Interviewer: Which surface does this 89-residue minibinder cover on its target, the rod shape-determining protein RodA from Gammaproteobacteria?

The target sequence is MINRLTKIFIVLTLASILSTLHSAGSVNKSLSKDTAKVFILSPKDKEIVENPITVIFGVTDMEIVPAGVNKKYSGHHHLLIDVENLPELSKPIPSDKNHMHFGKGQTSTSINLMKGDHTLQLLMGDYIHIPHEIPIYSEKITINVK

The starting binder is DEEDYDDDDYGDEMREFQLSELKAMLLSVIKKKMENPKSSPEVIELAIMAFIEYAKVYKLFKNGELSDEEIREMIHLLYEVLRELESAQ

The predicted pose of the binder on its target:
């Protein structure tokens, strides 16, 4: 009971802080170049793979920096695994086993997935994990894990 | 080949990383606002309040007292607060 009230109070306090901080309602999203692209260099769409799976990320016209570094035209990769629709672009990208973030500026990862079909897609996040004004995401690929 | 998400609790490792990032960014915002003579005392107070709430979230997480949904919601709120603090005077 007390622990549940503590959790509710945390949420209400954070929401109250947000409400107080809203002034003009205008939010400055991080800028991206309209020519920016991210793409999965490996694996290829429809590739049959074995664990561990090495996923290699590519980028053009944006700089990869660690999370927390607020630099113009920069961001870091998020890998969406088995995510049907892009997350809400006005909010931080979720972080869970289906939304991996690479906040140290990694450009590759090694993952293990259950046997069968999976989808992979990249989405770039800014210094606080929010997609840019012009969102930068890859085509979704499907791979089969042996 | 077996599934390998680093056999340990994969969600907890990611949550620990996110909370570490939030700590660093909140402290950085507080420092920047305090060092800037144009900063509103109200904004500085809100930044400190946000850090206090972060500390409560971290304690609950370390004690295993948050469900995956609860920690996800709290982390998302903390990132949204941080975004607004960065843009506030």
């Amino acid at each position: 009971m007390i622990n549940r009230l503590t959790k509710i109070f945390i949420v209400l306090t954070l929401a109250s802080i947000l409400s107080t901080l809203h002034s003009a309602g205008s939010v400055n999203k991080s800028l991206s170049k309209d020519t920016a692209k991210v793409f999965i260099l490996s694996p290829k769409d429809k590739e049959i793979v074995e664990n561990p799976i090495t996923v290699i990320f590519g980028v053009t016209d944006m700089e990869i920096v660690p999370a927390g570094v607020n630099k113009k035209y920069s961001g870091h990769h998020h890998l969406l695994i088995d995510v049907e629709n892009l997350p809400e672009l006005s909010k931080p990208i979720p972080s869970d086993k289906n939304h991996m973030h690479f906040g140290k500026g990694q450009t590759s990862t090694s993952i293990n997935l259950m046997k069968g079909d999976h989808t992979l897609q990249l989405l770039m996040g800014d210094y606080i994990h929010i997609p840019h004004e012009i969102p930068i995401y890859s085509e979704k690929i499907t791979i089969n894990v042996k | 080949d077996e599934e390998d998400y680093d056999d340990d609790d994969y969600g907890d490792e990611m949550r620990e990383f996110q909370l570490s990032e939030l700590k660093a960014m909140l402290l950085s915002v507080i420092k920047k606002k305090m060092e800037n003579p144009k900063s509103s005392p109200e904004v500085i107070e809100l930044a400190i309040m946000a850090f206090i709430e972060y500390a409560k979230v971290y304690k609950l997480f370390k004690n295993g007292e948050l469900s995956d949904e609860e920690i996800r919601e709290m982390i998302h709120l903390l990132y949204e607060v941080l975004r607004e603090l960065e843009s506030a005077q």

Designer: It covers a largely hydrophobic helix, including target Ile10, Leu14, Ile17, Leu18 and Leu21, and loops around target Val27, Pro92, Ser95 and His129. Every structure and binding outcome here is computed, and none is measured. Each trial alters the parent, the best design so far.

Interviewer: Tighter or looser binding after H76S/E80Q/S87Q?

Designer: Tighter, by prediction, so this becomes the parent. In the binder's third helix, Ser87 has no steady contact, whereas the longer Gln87 reaches target Val27 and hydrogen-bonds to the Asn28 backbone. Gln80 keeps the contacts with target Leu18 and Pro92 while shedding a charge, and Ser76, like the histidine, only grazes the target. The new reach may explain the gain, though no replacement is isolated.

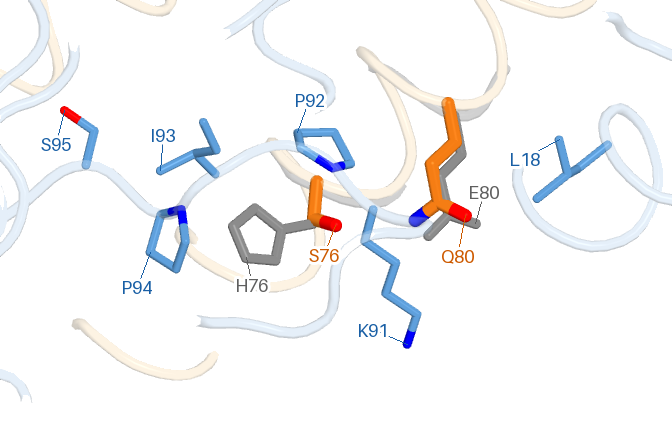
E80Q and H76S near target Leu18 and Pro92, with old side chains gray, new ones orange and target residues blue. Each close-up shows one of several predicted models, with close polar atoms joined by dashes; a bond that most other predictions lack is treated as absent in the text.

Interviewer: Is Q18T/L82Y a stronger binder than the parent?

Designer: No, it is predicted to be equivalent, and the parent stays. Thr18, in the first helix, gains a hydrogen bond to target Ser95, and Tyr82 settles against target Tyr127 and Ile128. Binder Gln87 loses target Asn28, however, so gains and losses may cancel.

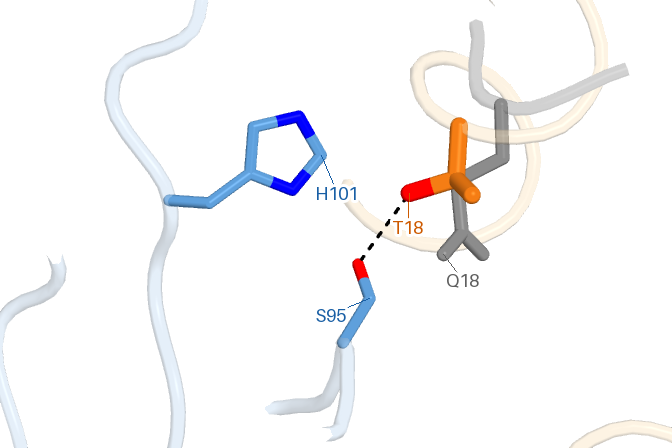
Q18T beside target Ser95 and His101.

Interviewer: Is binding worse or better with M49Y/R72Y?

Designer: Neither; the prediction is about unchanged, so neither is kept. Tyr49, in the second helix, meets target Ile17 more loosely than methionine does. Tyr72 trades a salt bridge with target Asp96 for a hydrogen bond to the Pro92 backbone, apparently an even exchange.

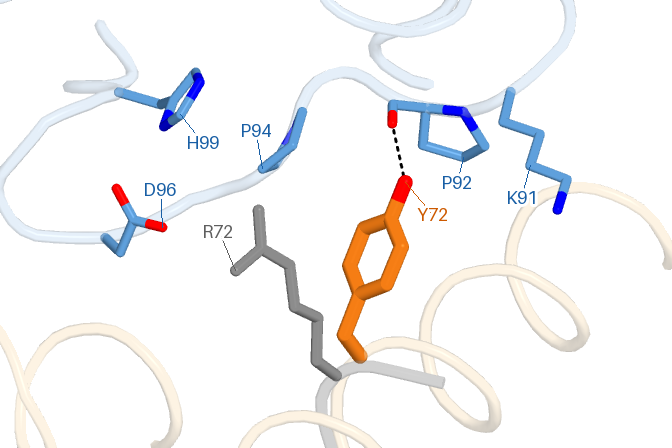
R72Y near target Pro92, Pro94 and Asp96.

Interviewer: How would you characterise E21V/E70I/L77M?

Designer: Unfavourable: predicted binding suffers. Val21 touches target Ala67 but cannot make glutamate's hydrogen bond to His129, and Ile70 forfeits the salt bridge with target Lys7. Met77 adds target Ala15 to its contacts, which seemingly cannot repay the lost polar pairings.

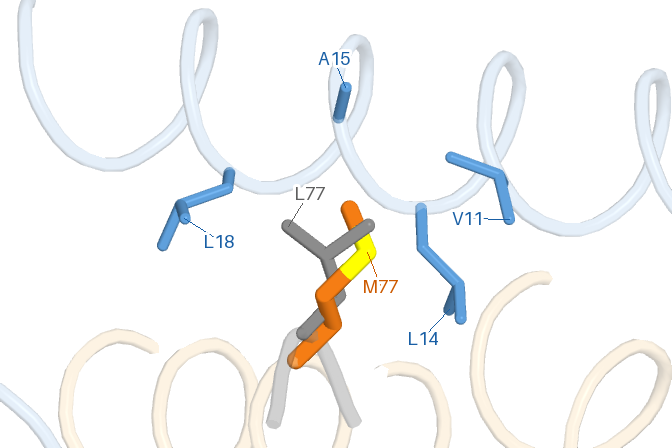
L77M against target Val11, Leu14 and Ala15.

Interviewer: How does L46N/M74K/Y79M compare with the parent?

Designer: It probably underperforms by a wide margin, and no reliable bound arrangement emerges. In the parent, Leu46 covers target Ile17, Thr20 and Leu21, Met74 covers target Lys7, Ile10 and Val11, and Tyr79 lies against target Pro92, Ile128 and His129. An amide and a positive charge plausibly suit those first two patches poorly.

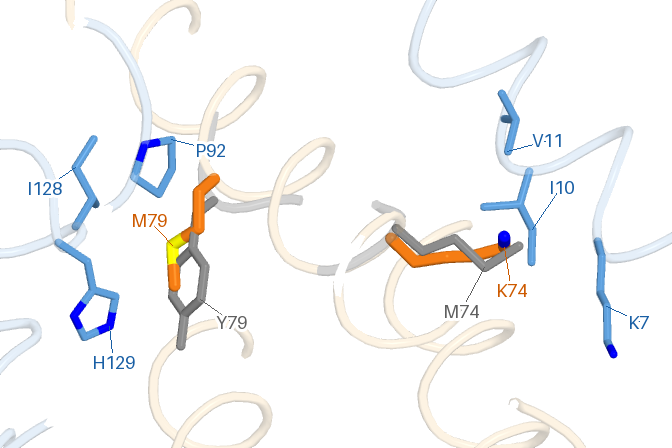
M74K and Y79M with target Lys7, Ile10, Val11, Pro92, Ile128 and His129.

Interviewer: True or false: M14E/L66F would outperform the parent?

Designer: True, it is expected to, and it becomes the parent. Met14 only brushes target Ser95, while Glu14 sits against it and forms a hydrogen bond. In a binder loop, Phe66 rests on target Lys7 as leucine does. The hydrogen bond is a plausible cause, but the ring may contribute.

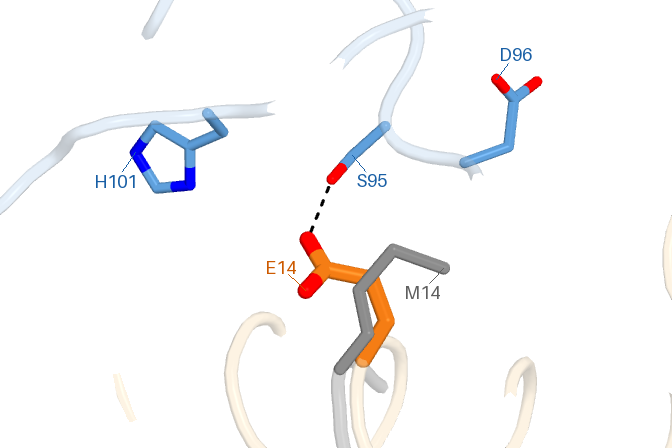
M14E near target Ser95, Asp96 and His101.

Interviewer: Does R15P/L46A/E53I tighten or loosen binding?

Designer: The prediction is looser. Pro15 loses arginine's hydrogen bond to the target Ser95 backbone and may disturb the first helix, since binder Glu14 also lets go. Ala46 retains only target Leu21. Ile53 adds target Ile10 to its contacts, apparently too little to compensate.

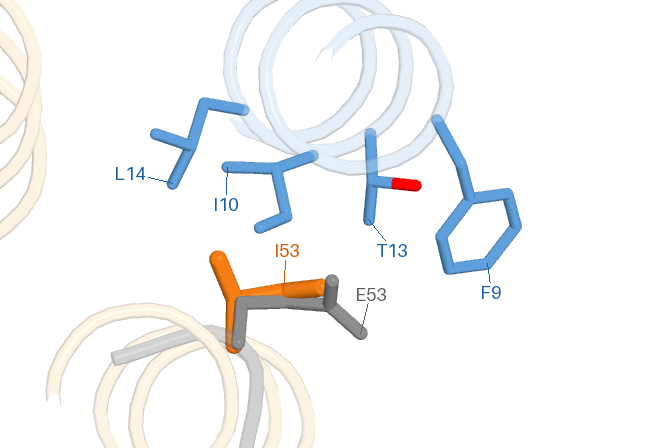
E53I facing target Ile10, Thr13 and Leu14.

Interviewer: Is V57A/E84D/L85R stronger than the parent?

Designer: No, it is predicted to be far weaker, with no trustworthy placement on the target. Ala57 shrinks a side chain that meets target Ile10, Asp84 shortens one that hydrogen-bonds to target His22, and Arg85 puts a charge where leucine meets target Leu21. Any of these could hurt.

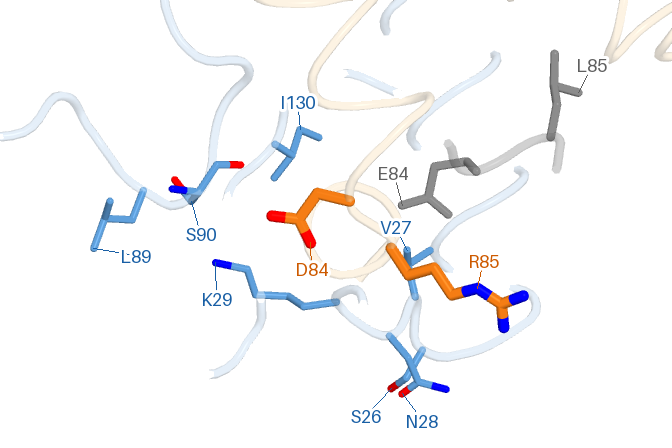
E84D and L85R laid onto the parent's pose, with target Val27, Asn28 and Ile130.

Interviewer: Worse or better with V81I/E84A?

Designer: Far better in the prediction, making this the parent. Ile81 adds target Ile17 to valine's contacts with Leu14 and Leu18. Ala84 gives up target Leu18 and the hydrogen bond to His22, but keeps Leu21 and Val27. Fuller hydrophobic packing and removal of a charge among nonpolar residues could both help.

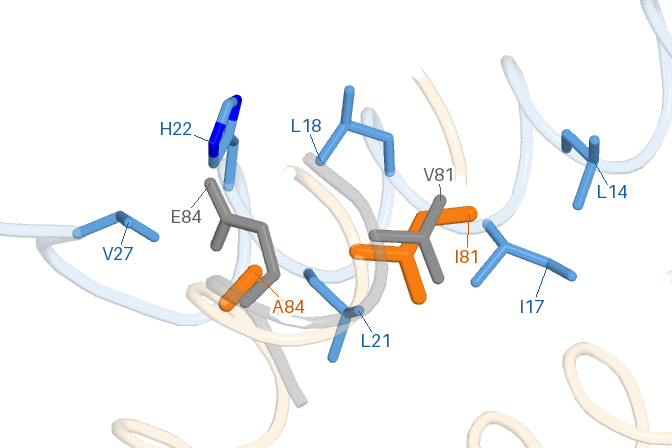
V81I and E84A among target Leu14, Ile17, Leu18, Leu21, His22 and Val27.

Interviewer: What is the effect of M25L/M49A?

Designer: Neutral: predicted binding is essentially unaltered, and the parent stays. Leu25, like methionine, skims target Gly68 and Ile128. Ala49 nearly loses target Ile17, suggesting that this methionine contributes little.

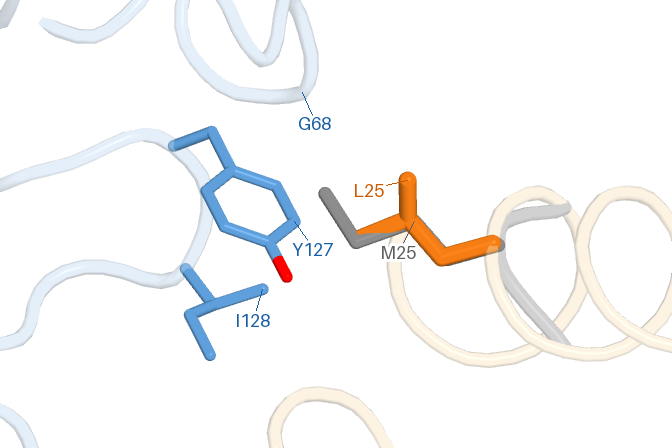
M25L near target Gly68, Tyr127 and Ile128.

Interviewer: How do you rate F17M/A50L/Y79L?

Designer: It probably matches the parent, which stays. Met17 loses phenylalanine's contact with target His101, and Leu50 only grazes the target helix. Leu79 drops target His129 but holds Pro92 and Ile128, so an aromatic ring seems dispensable there.

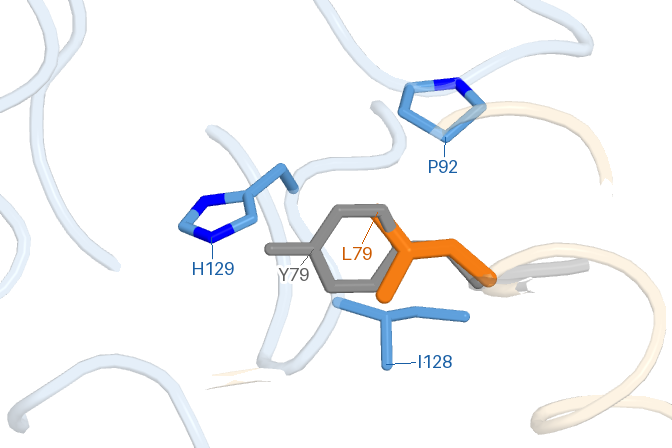
Y79L beside target Pro92, Ile128 and His129.

Interviewer: True or false: E14S/M25N/E86A would beat the parent?

Designer: False, it is expected to fall far short. Ser14 loses the hydrogen bond to target Ser95, probably for lack of reach, and binder Tyr10 leaves target Asp96 and Lys97. Asn25 and Ala86 alter only faint contacts, which points to position 14 without proving it.

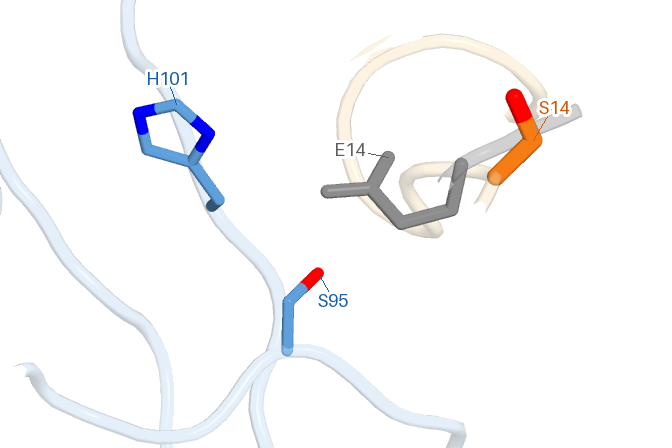
E14S near target Ser95 and His101.

Interviewer: Tighter or looser after S76H/Q87S?

Designer: Much looser, as modelled. Both restore starting residues. His76 touches target Pro92 just as serine does, but Ser87 loses the hydrogen bond to target Asn28 and most contact with Val27. Binder Ala84 also loses Val27. This suggests that glutamine's reach matters.

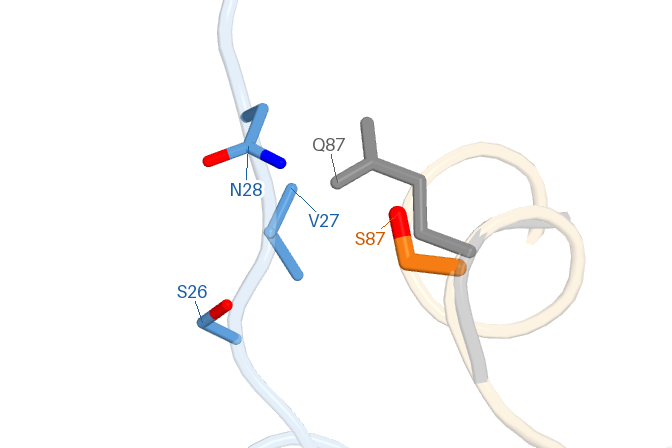
Q87S beside target Ser26, Val27 and Asn28.

Interviewer: Is Y10F/L60M/A84V a stronger binder?

Designer: No, far weaker by prediction. Phe10, lacking the hydroxyl, loses target Asp96 and Lys97. Met60 gains firmer contact with target Thr6 and Lys7, and Val84 adds target His22. The lost tyrosine contacts or crowding by the branched valine could be responsible.

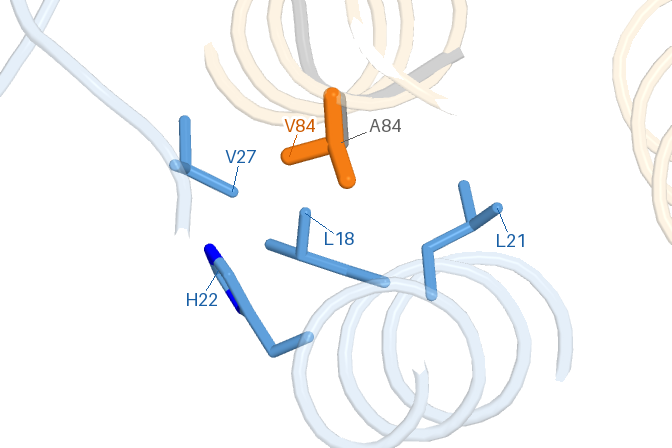
A84V among target Leu18, Leu21, His22 and Val27.

Interviewer: Is binding worse or better with R15N/A84M?

Designer: Predicted binding is far worse. The shorter Asn15 loses the hydrogen bond to the target Ser95 backbone. Met84 adds target Leu18 and His22, so extra contact there again brings no evident benefit. Position 84 may prefer a small residue, though it never changes alone.

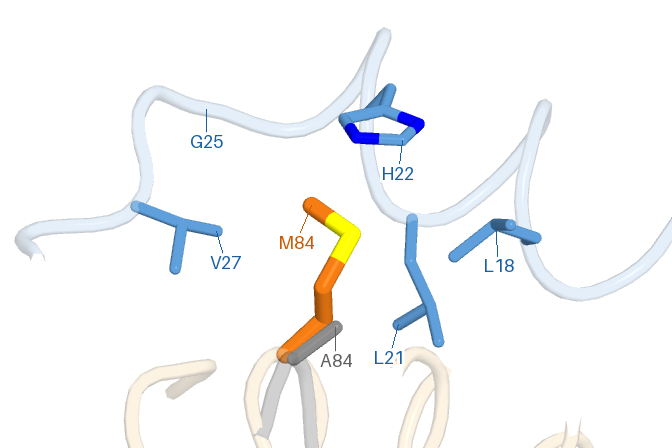
A84M among target Leu18, Leu21, His22 and Val27.

Interviewer: How would you characterise E53T/K56L/Y79D?

Designer: Strongly unfavourable: modelled binding suffers. Thr53 adds target Ile10, which Leu56 touches as lysine does, while binder Met74 loses it and Lys7. Asp79 drops target His129, but so does the tolerated leucine. Its charge beside target Pro92 and Ile128 is a likelier problem.

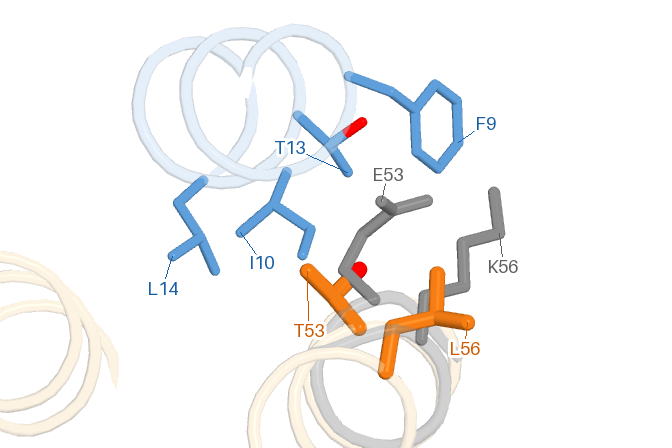
E53T and K56L facing target Ile10, Thr13 and Leu14.

Interviewer: How does Y79M/Q87N compare?

Designer: It probably underperforms badly. Met79 keeps all of tyrosine's partners. Asn87 still hydrogen-bonds to the target Asn28 backbone but no longer lies against Val27, and binder Ala84 loses Val27 too. I infer that the hydrogen bond alone is insufficient, although methionine may share the blame.

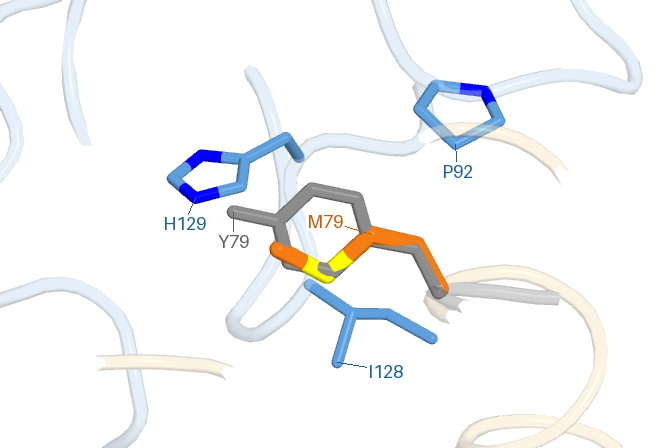
Y79M beside target Pro92, Ile128 and His129.

Interviewer: Which design comes out best overall?

Designer: The one carrying M14E/L66F/H76S/E80Q/V81I/E84A/S87Q. It is predicted to bind far better than the start, with a confidently modelled interface.

Its sequence is DEEDYDDDDYGDEEREFQLSELKAMLLSVIKKKMENPKSSPEVIELAIMAFIEYAKVYKLFKNGEFSDEEIREMISLLYQILRALEQAQ

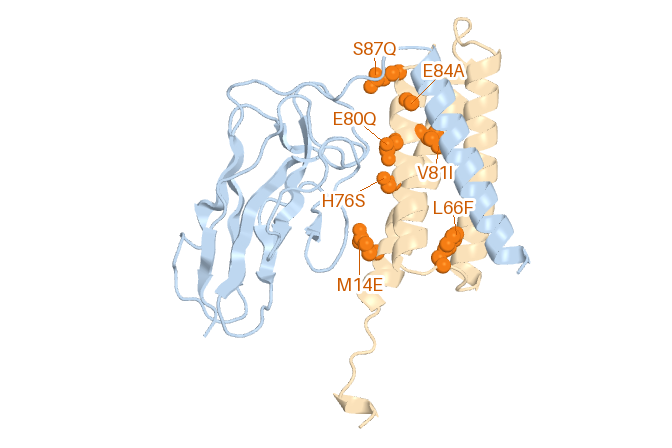
The whole final complex, with the target pale blue, the binder pale orange and side chains that differ from the start as orange spheres.

Interviewer: What does this target want from a binder?

Designer: The predictions favour nonpolar side chains along the target helix, at binder Leu46, Met74, Leu77, Ile81 and Leu85, with a small Ala84 beside target Leu21 and Val27. Binder position 79 suits tyrosine or leucine against target Pro92 and Ile128.

Around that core, they favour polar side chains with reach: binder Gln87 at target Val27 and Asn28, Glu14 and Arg15 at target Ser95, Glu21 at target His129, and Glu70 at target Lys7.

They disfavour charges on the hydrophobic patches, more bulk at binder position 84, and shorter residues at binder positions 14, 15 and 87. Because the replacements come in groups, each preference remains an inference.